The target was the UPF0215 protein PAE0952 from Pyrobaculum aerophilum.

Target sequence: MAIAESFQLSDGYSVYAGVRARRDGVVEDAAFALAKIGGTDGTSAASKILEALLRRDVSLVMLDGCIVSFYNWVDGEALYAKFKKPVACYVFEEPEGRVEEAVRKLFTDWEVRIEAIKKLGPPTVYYTKSGYKIYIRAWGIDPVDAGRAAEYCTGFGKIPEPLRVAKIIAGAARQFLKTLGKFRFLW

Starting minibinder sequence: MSEKEFKKKLKREFLRSLFQAYVKDKGIKFKSEEDFEEALEELLEELEGSKVEVKPNLIIFDLIELGLKIYFFATNEQIEGLRKALAQ

Predicted starting complex, target first:
């Protein structure tokens, strides 16, 4: 199962998309939730998606990052504690090195955000068999096993197919909302 | 606008956006916007049994022909905003 998000800064909110999909990316069910860009509701958005989509045969919840939607976040430990399913966040590019500095500069509630980001802990570096570097945070599963799971779901390159599909669907939902009323107006 | 008309417009625009993303992902090119719209109408005919349910803080697209159920969480205020946008 995978969750990804799509937004542009001018939108006012981000579209989270979750898919329960096979390793080849065939979607069985999908769910969408909204979170504020620069908000604090990323975990709540992810939680709504999991409530709708999780089944007993889901073995891993894959997240496209945990610090998302412009310094909003998804608390993987909280999701693991609530749903009792392993959770892994994947970062497929070099992570931002100055997150605390940016948060202090950009947000009046920076203490809450920095504490949330520290709670995520440092990522584990994982090297795929193809030589790609992936950064992993995991709860309820060893990060190395989360890396193997990502490779199992990856056809070509480094992006697991369920996460790739979730991103595309998030973008489609974003375009749908943009078409219907200028995304910002709905907030 | 009636609830039936709202749901019909909502289904159409949601499926348009999914179809646009699908054709982009598959590299499918249409010669004209008219050809795209014709393909979209064929899709809507194939999915004519699909339904939209509007519940508190939730829209459900039940795409029965695809065996796919899609849950769209939005606040009641956001759903009302969609209703007003489609009434124009």
């Amino acid at each position: 199962m995978a969750i990804a998000e799509s937004f542009q800064l001018s939108d006012g909110y981000s579209v989270y998309a979750g898919v329960r999909a096979r390793r080849d990316g065939v979607v069985e069910d999908a769910a969408f939730a909204l979170a504020k860009i620069g908000g604090t509701d990323g975990t709540s958005a992810a939680s709504k998606i999991l409530e709708a989509l999780l089944r007993r045969d889901v073995s891993l919840v894959m997240l496209d990052g945990c610090i998302v939607s412009f310094y909003n976040w998804v608390d993987g430990e909280a999701l693991y504690a609530k749903f009792k399913k392993p959770v892994a966040c994947y970062v497929f590019e070099e992570p931002e090195g100055r997150v605390e500095e940016a948060v202090r500069k950009l947000f009046t509630d920076w203490e809450v955000r920095i504490e949330a980001i520290k709670k995520l802990g440092p990522p584990t570096v994982y090297y795929t068999k193809s030589g790609y570097k992936i950064y992993i945070r995991a709860w309820g599963i060893d990060p190395v096993d989360a890396g193997r799971a990502a490779e199992y779901c990856t056809g070509f390159g480094k992006i697991p197919e369920p996460l790739r599909v979730a991103k595309i669907i998030a973008g489609a939902a974003r375009q749908f909302l943009k078409t219907l009323g200028k995304f910002r107006f709905l907030w | 606008m009636s609830e039936k008309e709202f749901k019909k417009k909502l289904k159409r625009e949601f499926l348009r956006s999914l179809f646009q993303a699908y054709v982009k992902d598959k590299g499918i090119k249409f010669k004209s916007e008219e050809d795209f719209e014709e393909a979209l109408e064929e899709l809507l005919e194939e999915l004519e049994g699909s339904k939209v349910e509007v519940k508190p803080n939730l829209i459900i697209f039940d795409l029965i022909e695809l065996g796919l159920k899609i849950y769209f969480f939005a606040t009641n205020e956001q759903i009302e905003g969609l209703r007003k946008a489609l009434a124009q």

All structures and binding changes came from a prediction model's assessment of each variant, and none was measured.

The first design, I70W+F72L, was predicted to be slightly deleterious. Both positions lay on binder strand 3, which paired with a target strand. W70 kept the isoleucine's contacts with target A30 and F32 and reached V27, E28, D29 and I169. However, L72 only grazed target F32 and F176, where F72 had packed against both and against L177, and binder K69 lost its backbone hydrogen bond to target A30. These losses may have outweighed the added reach. The starting sequence remained the reference.

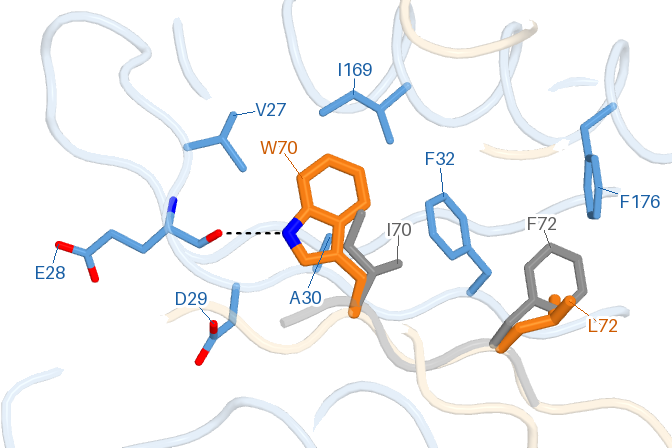
I70W+F72L near target A30, F32, I169 and F176, with old side chains in gray, new ones in orange and target residues in blue. Here and below, any dashes link polar atoms that lie close in one sampled model; the text goes by what most predictions agree on, which may be fewer bonds.

With S17M+A21M+D25W on binder helix 1, predicted affinity decreased sharply. M17 and M21 added contacts with target Q175 and I168, respectively, but the serine's hydrogen bond to the target F176 backbone disappeared. W25 touched target V165 and gave up the salt bridge to R164. Exchanging polar anchors for hydrophobic bulk seemed costly, although no single swap could be blamed.

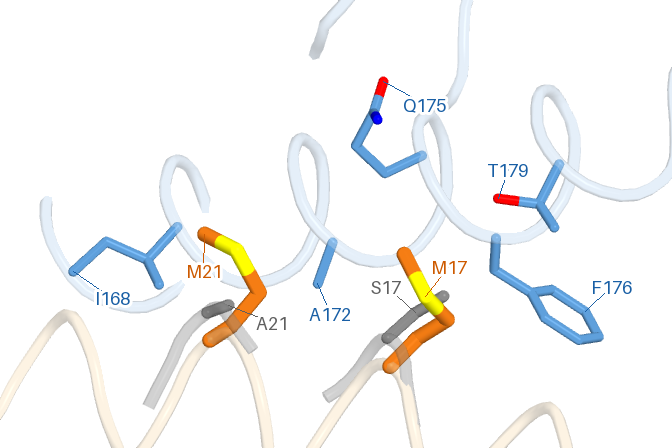
S17M and A21M beside target I168, A172, Q175 and F176.

F72M was tried alone, and the modelled interface deteriorated. Methionine still met target F32 and F176 but no longer reached L177. A flat, rigid ring probably filled this hydrophobic patch between the target's strand and helix better than a flexible chain did.

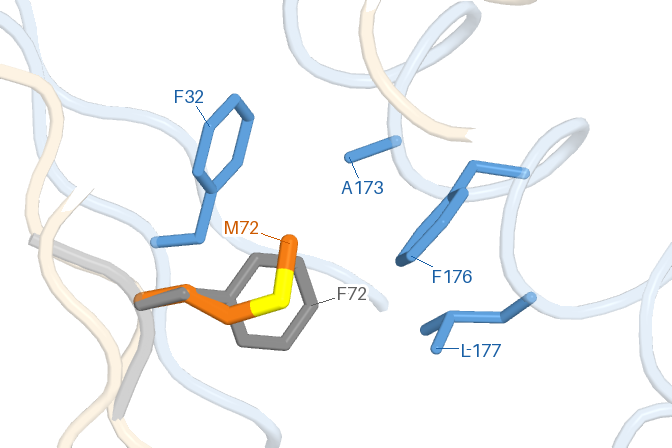
F72M among target F32, A173, F176 and L177.

Next came F14M+Y71W+Q78W, which lowered predicted affinity. M14 on binder helix 1 kept target F176 but lost F32, while W71 preserved the strand pairing but lost target L53. On binder helix 3, W78 extended from target W187 to Y13, L34 and L186. The extra peripheral packing apparently did not compensate for thinner packing at the centre.

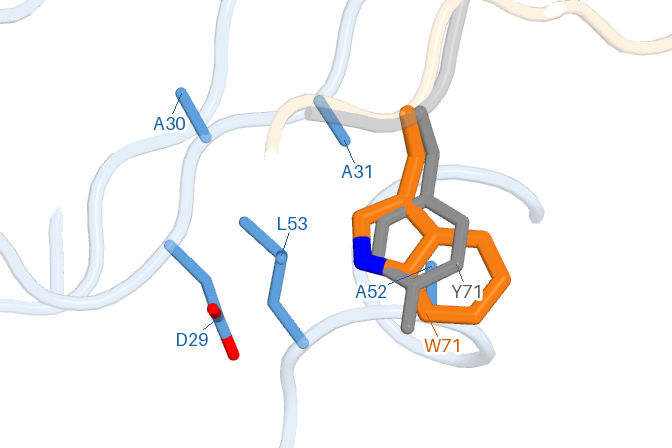
Y71W against target A30, A31, A52 and L53.

S17E+T75S was predicted to be deleterious. E17 replaced the serine's hydrogen bond to the target F176 backbone with one to T179, and also touched Q175. Binder loop position 75 made no lasting target contact with either side chain. The contacts did not settle which swap was responsible.

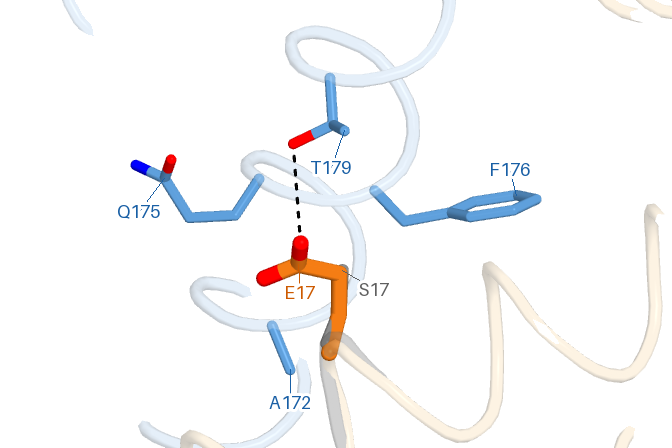
S17E near target Q175, F176 and T179.

The design K69E+F73V changed binder strand 3, and the modelled interface improved. Both positions kept their backbone hydrogen bonds, to target A30 and F32 respectively. V73 rested against target K48 alone, whereas the ring had also covered F32, A33 and A52, and E69 brought a negative charge close to target D29. Target F176 now met binder F61 in place of F72. Less packing and a likely repulsion did not readily explain the gain. This design became the reference.

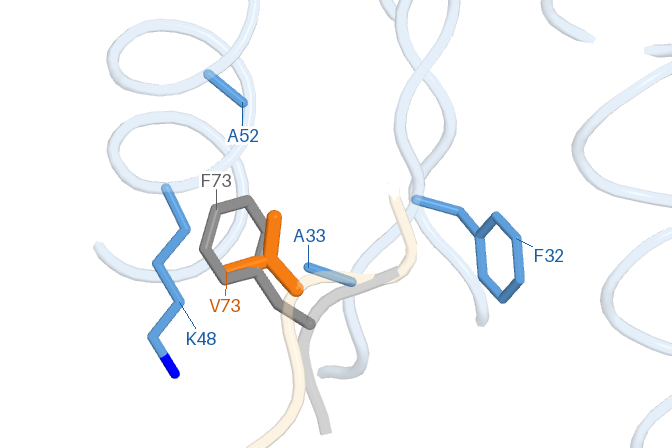
F73V beside target F32, A33, K48 and A52.

E69N followed, and predicted affinity increased slightly. Asparagine kept the pairing with target A30, and a hydrogen bond involving backbone now linked it to D29. Removing a negative charge from beside that aspartate plausibly relieved repulsion. The swap was carried into the reference.

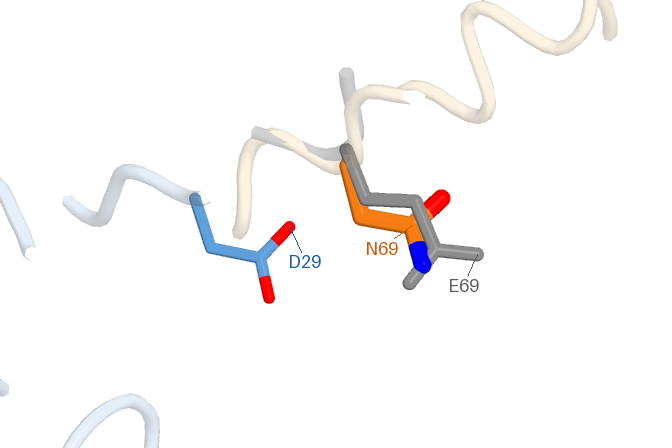
E69N next to target D29.

On binder helix 3, A85R was predicted to be neutral. Alanine had only brushed target L180, while arginine lay against L180 and G181 and hydrogen bonded to the L180 backbone. The cost of ordering a long side chain may have offset these contacts, and the swap was not kept.

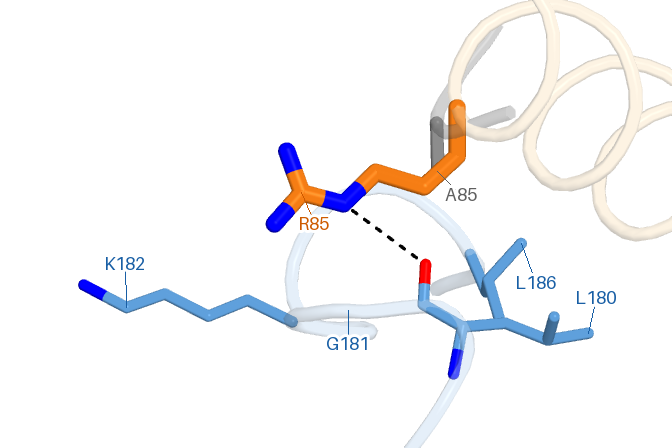
A85R near target L180, G181 and K182.

V73Y put a ring back on binder strand 3, and the modelled interface deteriorated slightly. Tyrosine kept target K48 and regained packing with F32, A33 and A52. Elsewhere, binder F61 lost target F32 and F176, and binder E13 lost target L180. In this background, local gains may have come at the expense of fit elsewhere.

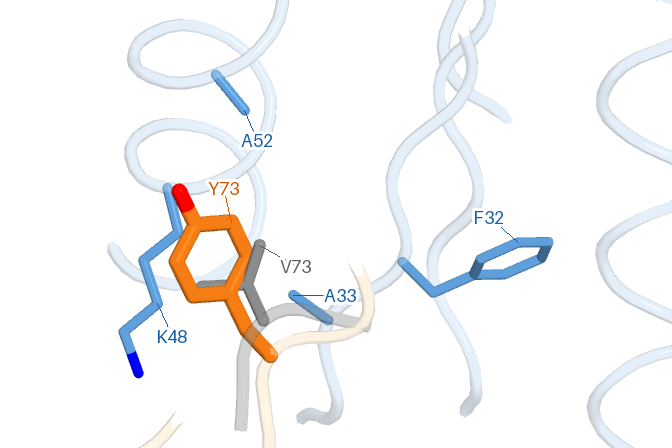
V73Y against target F32, A33, K48 and A52.

For S17Y+V73Q, predicted affinity decreased. Y17 gained target Q175 and a hydrogen bond to T179, but gave up the serine's contact with A172 and its bond to the F176 backbone. Q73 added a hydrogen bond to the target K48 backbone. Binder E13 and L82 both parted from target L180, which may have contributed, though the swaps were not tested separately.

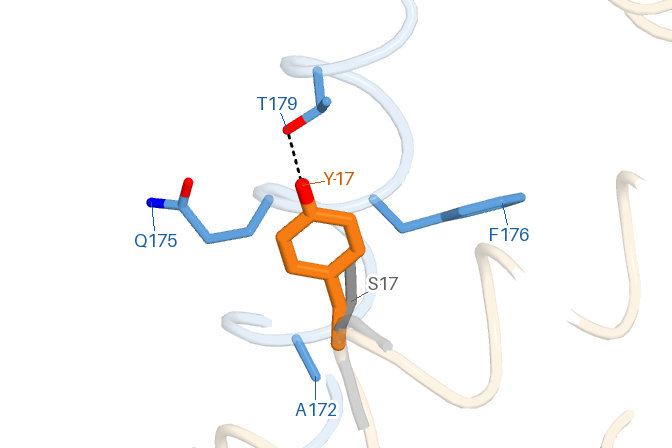
S17Y beside target A172, Q175, F176 and T179.

L68E, on binder strand 3, left predicted affinity essentially unchanged. Its contact moved from target D29 to E28. Tolerance of an acid beside these acidic residues suggested that the side chain was only loosely constrained. The reference kept leucine.

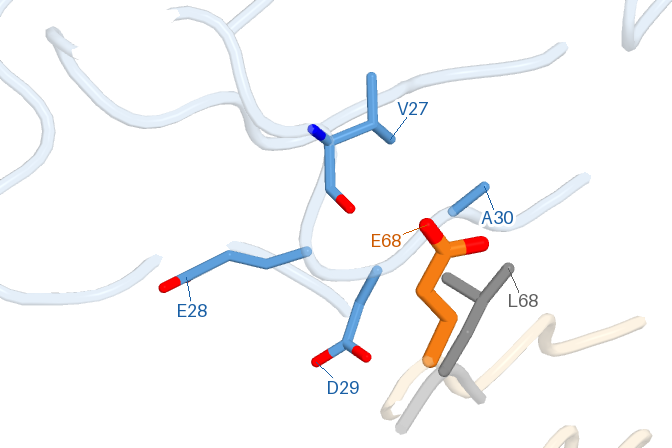
L68E alongside target V27, E28, D29 and A30.

The pair E13F+N69V was predicted to be neutral. On binder helix 1, F13 added target T179 and F183 to the glutamate's contacts with F176 and L180. V69 stayed paired with target A30 but lost the hydrogen bond to D29. The effects may have cancelled or both been small, and neither swap was retained.

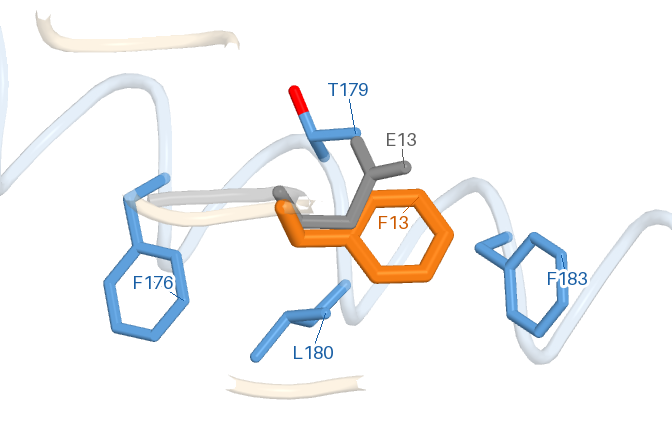
E13F among target F176, T179, L180 and F183.

With E13A+S17E+L68M, predicted affinity increased. A13 kept target F176 and released L180. E17 lay against target Q175 and F176 without the serine's hydrogen bond, and M68 shifted from target D29 to V27, a more natural partner for a hydrophobic chain. Since S17E had earlier been part of a deleterious pair, removing binder E13, one helical turn away, perhaps made a new acid easier to accommodate. No swap was isolated, and all three entered the reference.

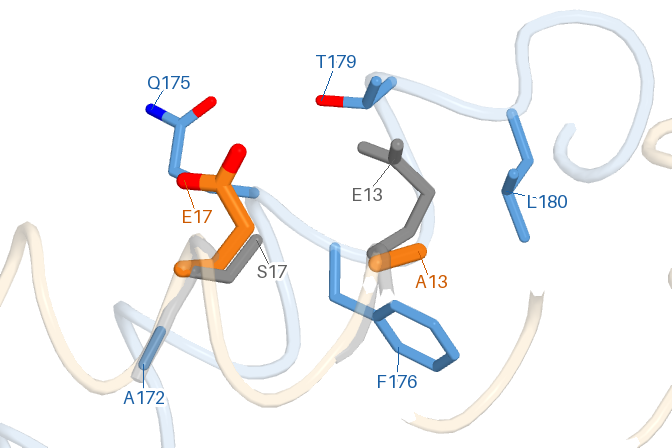
S17E and E13A facing target Q175, F176, T179 and L180.

K9R+N69K+V73Y made no appreciable difference to predicted affinity. Position 9 on binder helix 1 had no persistent target contact before or after, and K69 preserved the asparagine's hydrogen bonds with target D29 and A30. Y73 again spread over target F32, A33 and A52. Binder F72 regained target F176, while binder L82 lost target L180. The reference stood.

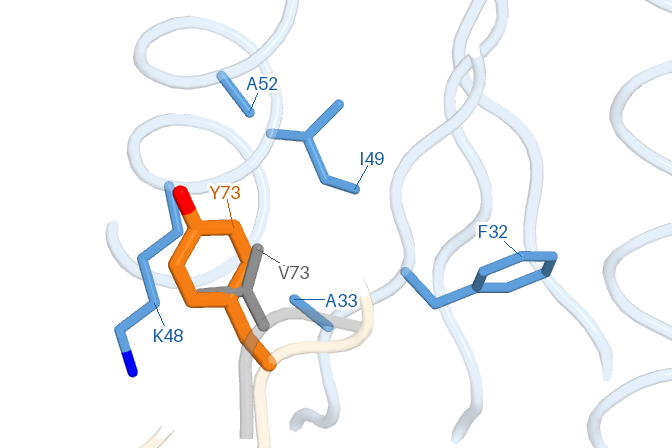
V73Y near target F32, A33, K48, I49 and A52.

N69K+V73Y, without the swap at binder position 9, was also predicted to be neutral. The same contacts were gained and lost, suggesting that R9 had contributed little. The tyrosine's broader footprint again brought no evident advantage over valine.

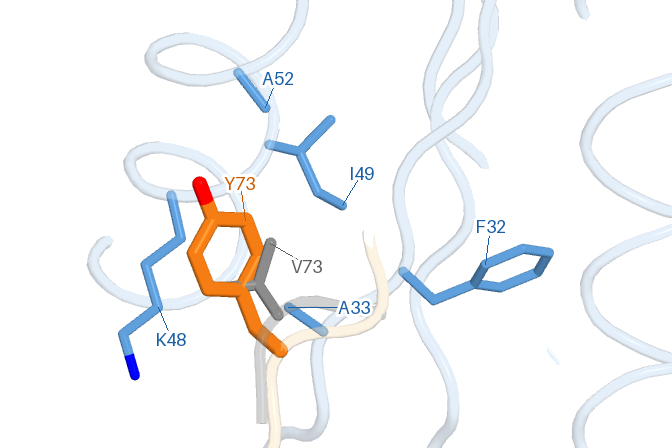
V73Y with target F32, A33, K48, I49 and A52 around it.

When N69K was tried by itself, the modelled interface held steady. Lysine kept the hydrogen bonds with target D29 and A30, and binder E17 picked up one to target T179. This fitted a position that worked mainly through its backbone, and the reference kept N69.

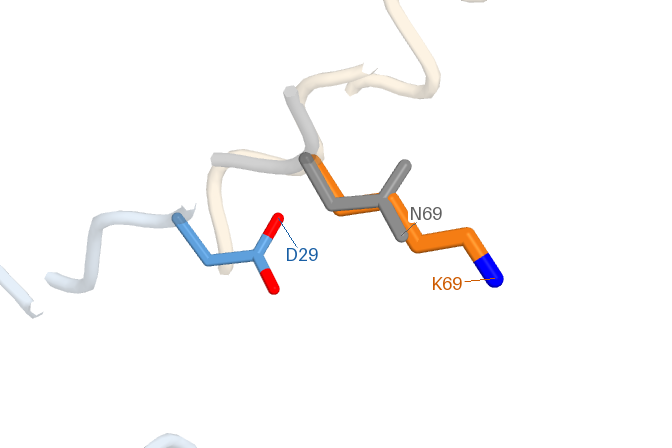
N69K beside target D29.

The best design overall was the starting minibinder with E13A+S17E+L68M+K69N+F73V. Its predicted affinity was far higher than at the start, and its interface was modelled with confidence.

Final sequence: MSEKEFKKKLKRAFLRELFQAYVKDKGIKFKSEEDFEEALEELLEELEGSKVEVKPNLIIFDLIELGMNIYFVATNEQIEGLRKALAQ

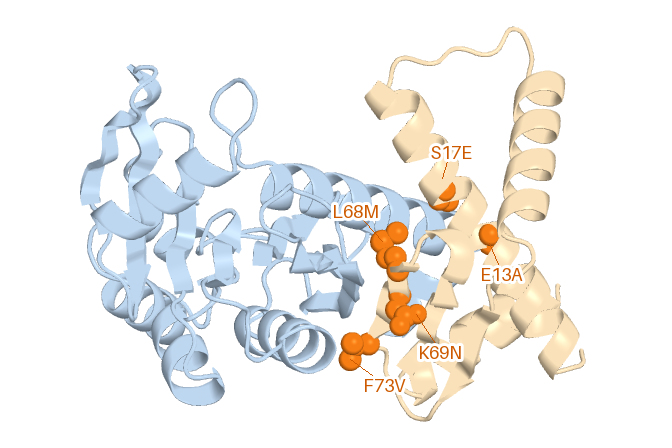
The final complex, with the target in pale blue, the binder in pale orange and side chains that differ from the start as orange spheres.

Taken together, the predictions favored a binder strand paired with target A30 and F32 through the backbones of positions 69, 71 and 73, next to a hydrophobic cluster around target F32 and F176. Binder L10, F14, F61, I70 and F72 formed that cluster, with the clearest evidence supporting phenylalanine at 72. Around it, binder Y71 covered target A52 and L53, binder L82 and L86 met target L180, and binder D25 formed a salt bridge with target R164.

At binder position 73, compact valine did at least as well as tyrosine. Position 69 accepted asparagine or lysine, while an acid there, beside target D29, was slightly disfavored. Binder A13, E17 and M68 were supported only as a set. The predictions argued against replacing F72 with the aliphatic chains tried, and against the combination that loaded helix 1 with hydrophobic bulk and removed its salt bridge. Larger side chains that touched more of the target repeatedly came without any gain in predicted affinity.